The target is a beta-lactamase-related domain-containing protein from Mycobacteriaceae, and the sequence shown may be only one domain of it: MPGDPTATVWASTFVPAKSPIPGYGQDGYSVAWVDTPDGRLQVLVLGPRPEPGTVGRVVEKTLGDIATVVFEGDPT
The binder is a nanobody, numbered sequentially along the chain, and its starting sequence was: QVQLVESGGSLVQPGGSLRLSCAASGRTLYIHSMGWFRQAPGKEREFVAAIVWIFDRPNYADSAKGRFTLSRDNTKNTVYLQMNSLKPDDTAVYYCAASRSLSADLTADEVAYWGQGTQVTVSS

Structure prediction before any mutation:
Amino acid sequence: MPGDPTATVWASTFVPAKSPIPGYGQDGYSVAWVDTPDGRLQVLVLGPRPEPGTVGRVVEKTLGDIATVVFEGDPT
Amino acid sequence: QVQLVESGGSLVQPGGSLRLSCAASGRTLYIHSMGWFRQAPGKEREFVAAIVWIFDRPNYADSAKGRFTLSRDNTKNTVYLQMNSLKPDDTAVYYCAASRSLSADLTADEVAYWGQGTQVTVSS
């Protein structure tokens, strides 16, 4: 695949409740609005809550039984 | 680029049932919520129901709750609206809607893609 698209966090929040998705976010999870070359979208986050301006990627993952996209921050 | 294609609109008698379908194609991984709005003659387009795809959690407008059921088929990228106990006030063009938001509480301005609409007419 051409590399996963670059994304920049516009805003994020942390939900301090168990996610409804098995195996994801059982102690809480983050949601971010991110800017990509194809526009702004809201995504679930892999890893800690990213600050606005954090650069990372939109990555395809299977969560539960559903293919979706998530934000993953670039290594620091 | 996402295309939404509705089907299932028809003329039915009061008390009848109808199932609407909306299939999504194209870049569907960026769509997180899908659902239905409707527009009756002379009225603004109003929210009916939507579901956050990954959470499988529908939200309904008050006018739909108890009579309409929204469901999804993940293998076909399709949502269904089962409408029971239909009333003349349900007469409208029903539009499939999709959003890049992880919310099932949608306003029309949050909708990224609209279908062409399918007519539902409830009349004796």

The site is a patch of strands with loops at its edge. Val31, Trp33, Leu41, Val43, Leu44, Ile66, Ala67 and Val69 of the target give it a largely apolar face. Pro20 and Ile21 lie in a loop on one side, while Asp38 and Glu60 add negative charge.

The starting nanobody met this patch with all three of its binding loops. In the first loop, Arg27 formed a salt bridge with target Asp38, Leu29 lay against Glu60, Ala67 and Thr68, and Tyr30 and His32 sat close by. In the second, Ile54 and Phe55 covered the Ile21 side. In the third, Arg100, Ser101 and Leu102 ran along Leu41 and Gln42. All of this, structures and outcomes alike, was calculated; nothing was measured at the bench.

Each design was built on the incumbent, meaning the best design so far.

### Design 1: tryptophan in place of Ile54

In the Ile54-to-tryptophan variant, the interaction with the target was predicted to be greatly weakened. Ile54, in the second loop, had touched target Ile21, Leu63, Ile66 and Thr68. Trp54 kept most of those contacts and added Leu44, but Arg100 lost its contacts with Asp38 and Leu41. Perhaps the bulkier ring was too large for the space. The incumbent stayed as it was.

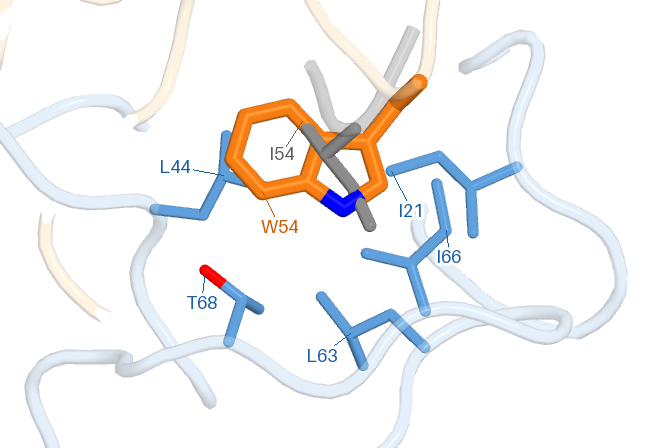
Tryptophan in place of Ile54, near target Ile21, Leu44, Leu63, Ile66 and Thr68; the old side chain is gray, the new one orange and the target blue. Only one of the repeated predictions is pictured each time, with dashes for its possible hydrogen bonds; a bond that most other predictions lack is treated as absent in the text.

### Design 2: threonine in place of Tyr30, asparagine in place of His32

Given threonine in place of Tyr30 and asparagine in place of His32, the design was expected to surpass the incumbent. Both residues are in the first loop. Tyr30 had touched target Leu41, Val58 and Val69; Thr30 kept only Leu41. Asn32 preserved the side-chain hydrogen bond to the backbone of Gln42. The contacts don't explain the gain, and the two substitutions can't be separated. Both were carried forward.

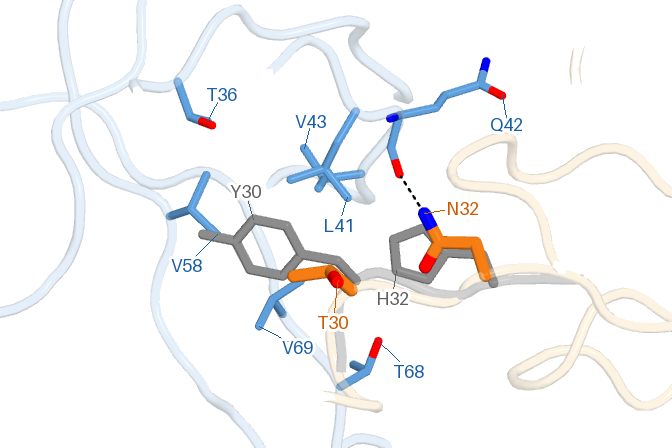
Threonine in place of Tyr30 and asparagine in place of His32, near target Thr36, Leu41, Gln42, Val43, Val58, Thr68 and Val69.

### Design 3: tryptophan in place of Phe55

Substitution, tryptophan in place of Phe55; predicted standing against the incumbent, below it. Phe55, in the second loop, rested on target Pro20, Ile21, Tyr29 and Leu44. Trp55 held on to all but Tyr29. Both side chains are aromatic, so the larger size of tryptophan may be what suited this spot less. Phe55 was kept.

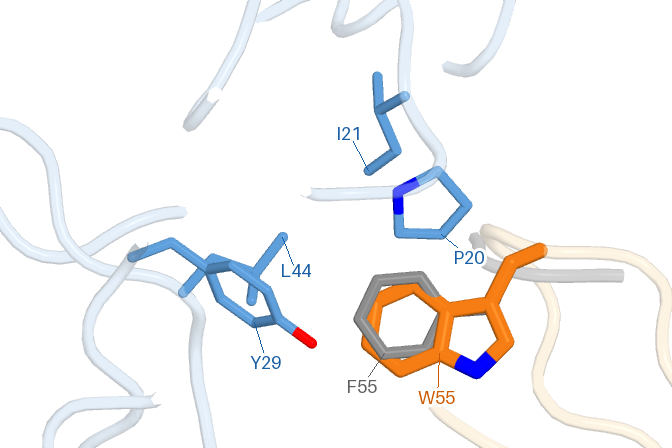
Tryptophan in place of Phe55, near target Pro20, Ile21, Tyr29 and Leu44.

### Design 4: tryptophan in place of Phe55, methionine in place of Arg57

In the variant with tryptophan in place of Phe55 and methionine in place of Arg57, the interaction with the target was predicted to be weakened. Trp55 again missed Tyr29. Arg57, also in the second loop, had lain against target Pro20, and Met57 found no lasting partner. Since the tryptophan alone had already ranked lower, the methionine's share is unclear. The incumbent stood.

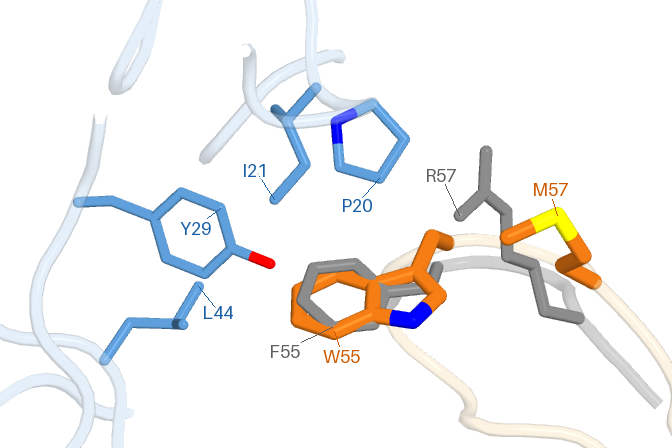
Tryptophan in place of Phe55 and methionine in place of Arg57, near target Pro20, Ile21, Tyr29 and Leu44.

### Design 5: glutamine in place of Leu29, asparagine in place of Arg57

Given glutamine in place of Leu29 and asparagine in place of Arg57, the design was expected to fall far short of the incumbent. Leu29, in the first loop, had nestled against target Glu60 and Ala67; Gln29 managed only a marginal touch on Val69. Asn57 gave up the contact with Pro20. A polar side chain may be a poor match for the apolar part of this spot, though the pair was tested together. Neither was kept.

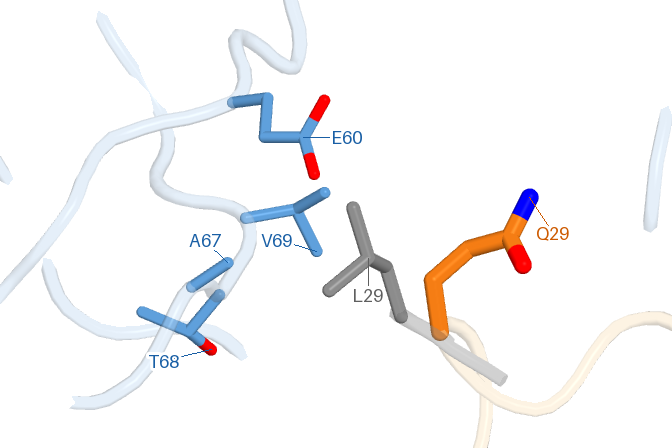
Glutamine in place of Leu29, near target Glu60, Ala67, Thr68 and Val69.

### Design 6: phenylalanine in place of Asn32, leucine in place of Ile54

Substitutions, phenylalanine in place of Asn32 and leucine in place of Ile54; predicted standing against the incumbent, far below it. Phe32 touched target Leu41, Gln42, Val43 and Val69, but it cannot make the side-chain hydrogen bond that Asn32 had made to the backbone of Gln42. That loss may have mattered. Leu54 traded Ile21 for Leu44, so the blame cannot be assigned. The incumbent was unchanged.

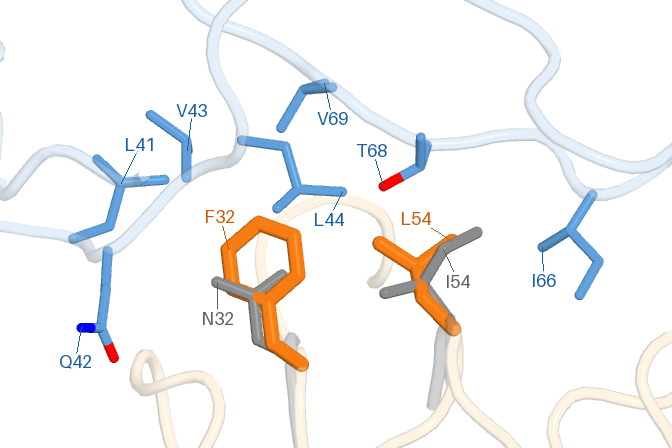
Phenylalanine in place of Asn32 and leucine in place of Ile54, near target Leu41, Gln42, Val43, Leu44, Ile66, Thr68 and Val69.

### Design 7: tyrosine in place of Arg57, glutamine in place of Arg100

In the variant with tyrosine in place of Arg57 and glutamine in place of Arg100, the interaction with the target was predicted to be greatly weakened. Tyr57 still met target Pro20. Arg100, in the third loop, had bonded through its side chain to the backbone of Asp38, covered Leu41 and paired backbone to backbone with Gln42. Gln100 kept little more than a graze of Gln42. Its shorter, uncharged side chain may not replace arginine here. Arg57 and Arg100 both stayed.

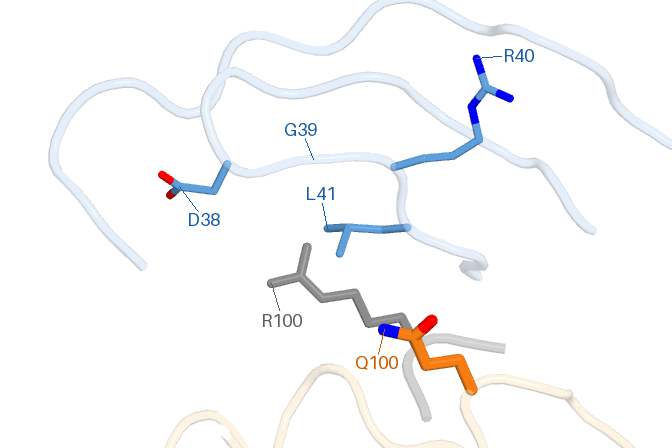
Glutamine in place of Arg100, near target Asp38, Gly39, Arg40 and Leu41.

### Design 8: histidine in place of Leu29, histidine in place of Arg100

Given histidine in place of both Leu29 and Arg100, the design was expected to fall far short of the incumbent. His29 left target Glu60 and Ala67 for Val69. His100, like glutamine before it, lost the contacts with Asp38 and Leu41, perhaps because it is shorter than arginine. The two effects can't be told apart. The incumbent held its place.

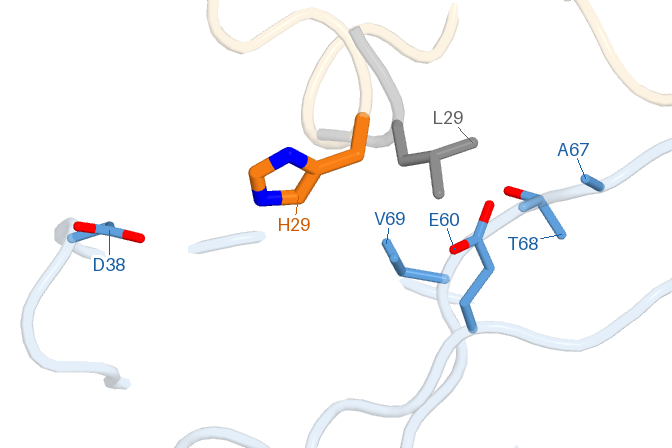
Histidine in place of Leu29, near target Asp38, Glu60, Ala67, Thr68 and Val69.

### Design 9: alanine in place of Leu29, leucine in place of Ser103

Substitutions, alanine in place of Leu29 and leucine in place of Ser103; predicted standing against the incumbent, far below it. Ala29 still touched target Glu60, and met Thr68 instead of Ala67. Residue 103, in the third loop, made only slight contact with Gln42 before and after. Neighboring Ser101 lost its hydrogen bond to Gln42, but which substitution was responsible is unknown. Neither was adopted.

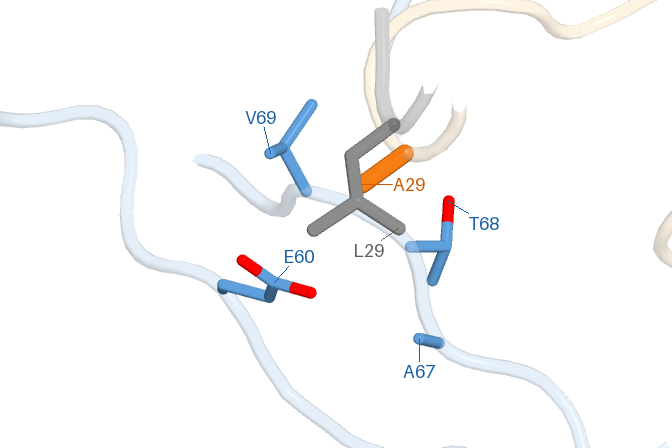
Alanine in place of Leu29, near target Glu60, Ala67, Thr68 and Val69.

### Design 10: tryptophan in place of Thr30, alanine in place of Ser101

In the variant with tryptophan in place of Thr30 and alanine in place of Ser101, the interaction with the target was predicted to be strengthened. Thr30 had met only target Leu41; Trp30 reached Pro5, Thr36, Asp38, Leu41 and Val69. Ala101 kept its contact with Trp33 but gave up the hydrogen bond to Gln42. The broad aromatic surface of Trp30 may have helped, though the pair was not separated. Both joined the incumbent.

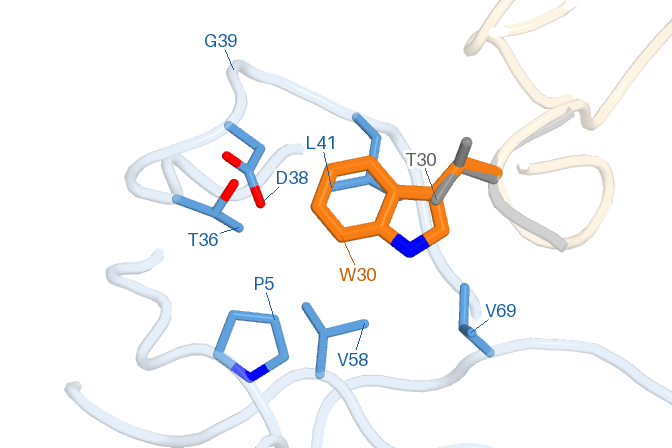
Tryptophan in place of Thr30, near target Pro5, Thr36, Asp38, Gly39, Leu41, Val58 and Val69.

### Design 11: tyrosine in place of Leu29, leucine in place of Phe55

Given tyrosine in place of Leu29 and leucine in place of Phe55, the design was expected to fall far short of the incumbent. Tyr29 touched target Met1, Glu60 and Val69 but not Ala67, and Leu55 no longer met Tyr29 of the target. Tyrosine's bulk may fit poorly where leucine sat, but either change could be at fault. Both were dropped.

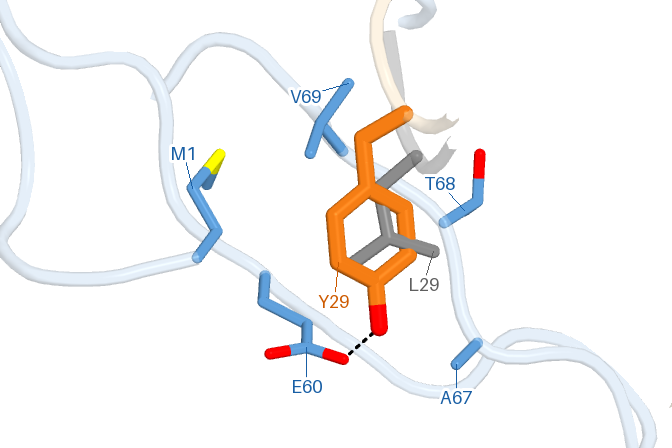
Tyrosine in place of Leu29, near target Met1, Glu60, Ala67, Thr68 and Val69.

### Design 12: alanine in place of Leu29

Substitution, alanine in place of Leu29; predicted standing against the incumbent, below it. This time alanine was tested alone. It touched target Glu60 and Thr68 and paired backbone to backbone with Val69, but Ala67 was lost, and Trp30 no longer met Thr36 or Asp38. Alanine's smaller side chain probably covers less of the apolar surface. Leu29 remained.

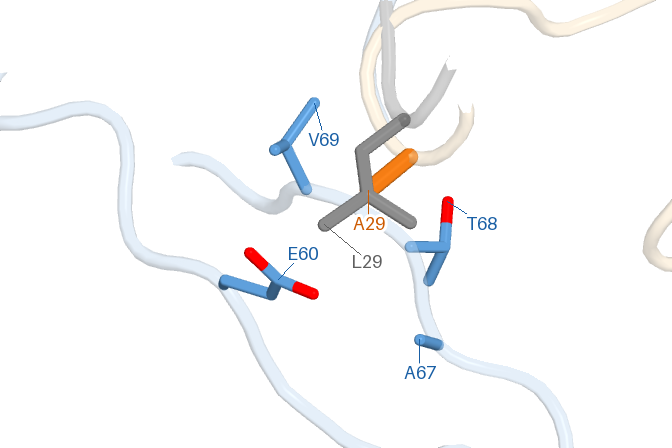
Alanine in place of Leu29, near target Glu60, Ala67, Thr68 and Val69.

### Design 13: lysine in place of Asn32

In the Asn32-to-lysine variant, the interaction with the target was predicted to be strengthened. Asn32 had made a side-chain hydrogen bond to the backbone of target Gln42. Lys32 instead bonded to Thr68 and to the backbone of Val69. A longer polar side chain probably allowed the new pairing. This was a single substitution, so the predicted gain belongs to it, and Lys32 was carried forward.

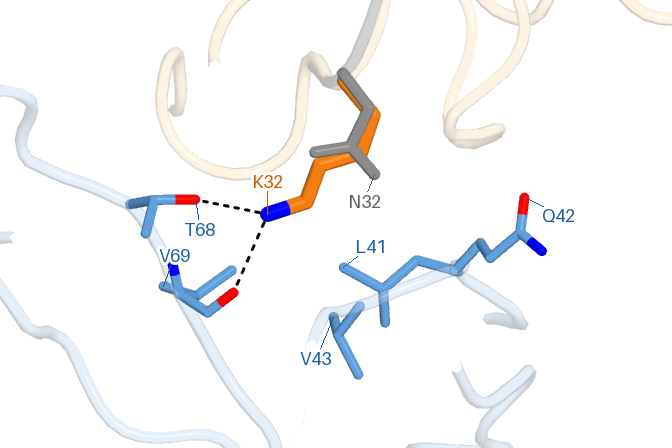
Lysine in place of Asn32, near target Leu41, Gln42, Val43, Thr68 and Val69.

### Design 14: tyrosine in place of Leu29, serine in place of Leu102

Given tyrosine in place of Leu29 and serine in place of Leu102, the design was expected to fall far short of the incumbent. Leu102, in the third loop, had covered target Gln42, Val43 and Leu44, with a hydrogen bond from its own backbone to Gln42. Neither new residue could be placed reliably in the model. Small, polar serine offers little apolar surface, but the two changes came together. The incumbent stayed.

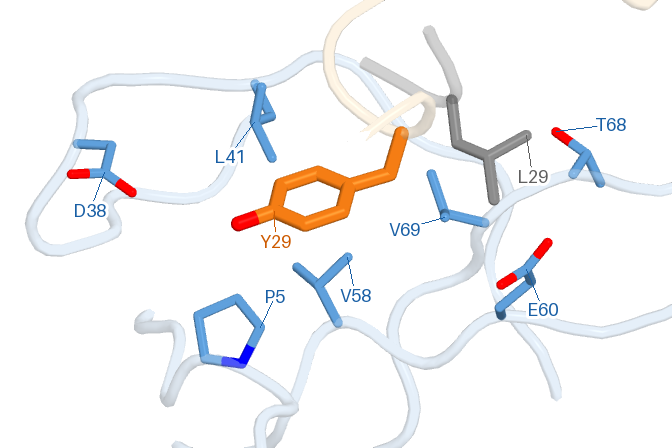
Tyrosine in place of Leu29, near target Pro5, Asp38, Leu41, Val58, Glu60, Thr68 and Val69.

### Design 15: isoleucine in place of Val111

Substitution, isoleucine in place of Val111; predicted standing against the incumbent, about level. Residue 111, toward the end of the third loop, had no lasting contact with the target before or after. A small change between two apolar side chains away from the interface would be expected to matter little. Val111 was retained.

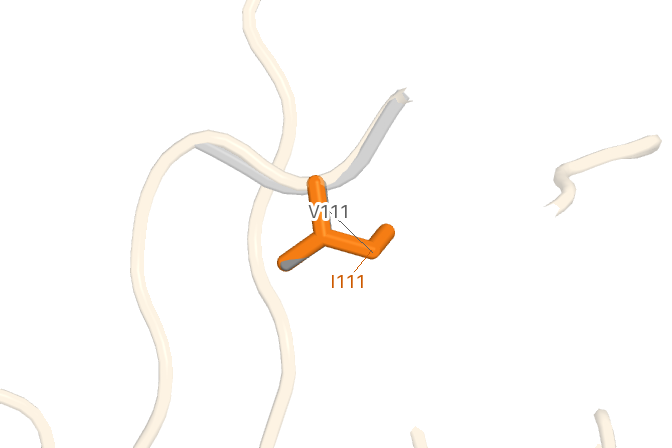
Isoleucine in place of Val111, with no target residue close enough to be drawn.

### Design 16: alanine in place of Leu29, valine in place of Ile54

In the variant with alanine in place of Leu29 and valine in place of Ile54, the interaction with the target was predicted to be about as strong as before. Ala29 made the same contacts as when tested alone. Val54 kept target Ile21, Leu44 and Ile66 but not Thr68. Why the pair held level when alanine alone had ranked lower is not clear from the contacts. The incumbent was left unchanged.

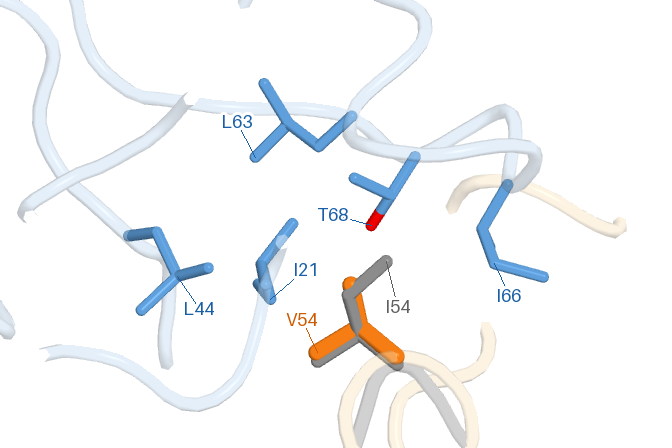
Valine in place of Ile54, near target Ile21, Leu44, Leu63, Ile66 and Thr68.

### Where the designs ended

The best overall was the design that brought in Lys32, which also carried Trp30 and Ala101. It was predicted to bind far better than the starting nanobody. Its sequence was: QVQLVESGGSLVQPGGSLRLSCAASGRTLWIKSMGWFRQAPGKEREFVAAIVWIFDRPNYADSAKGRFTLSRDNTKNTVYLQMNSLKPDDTAVYYCAASRALSADLTADEVAYWGQGTQVTVSS

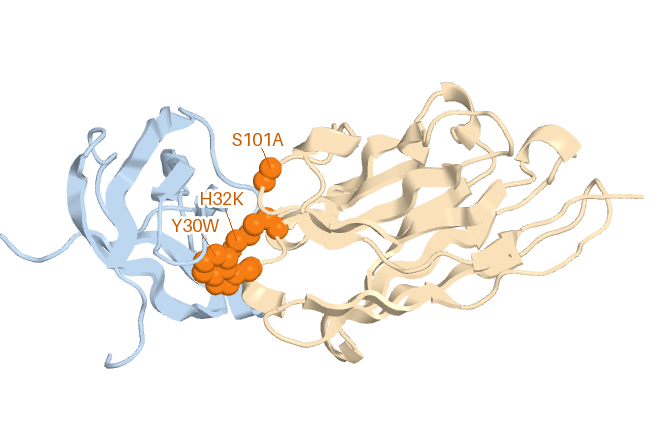
The whole final complex, target pale blue and binder pale orange, with the side chains that differ from the start as orange spheres.

### What this target wants from a binder

The predictions favor a mostly apolar surface, with polar groups at a few chosen points. At position 29, leucine did best. Glutamine, histidine and tyrosine appeared only in pairs that ranked far lower, and alanine ranked lower alone but held level beside Val54.

At position 30, a broad aromatic tryptophan looks favorable, though it arrived together with Ala101. Position 32 wants a side chain that can form hydrogen bonds. Lysine has the clearest support, while phenylalanine came in a pair that did badly.

In the second loop, position 54 favors a medium-sized branched side chain: isoleucine, or possibly valine. Tryptophan there is best avoided. Position 55 favors phenylalanine over tryptophan, and leucine remains in doubt because it was tried only alongside another change.

In the third loop, the predictions favor keeping Arg100, which reaches Asp38 and Leu41, and Leu102, which covers Gln42, Val43 and Leu44. Their replacements were tested only in pairs, so that advice is less certain. Position 111 appears free to vary between valine and isoleucine.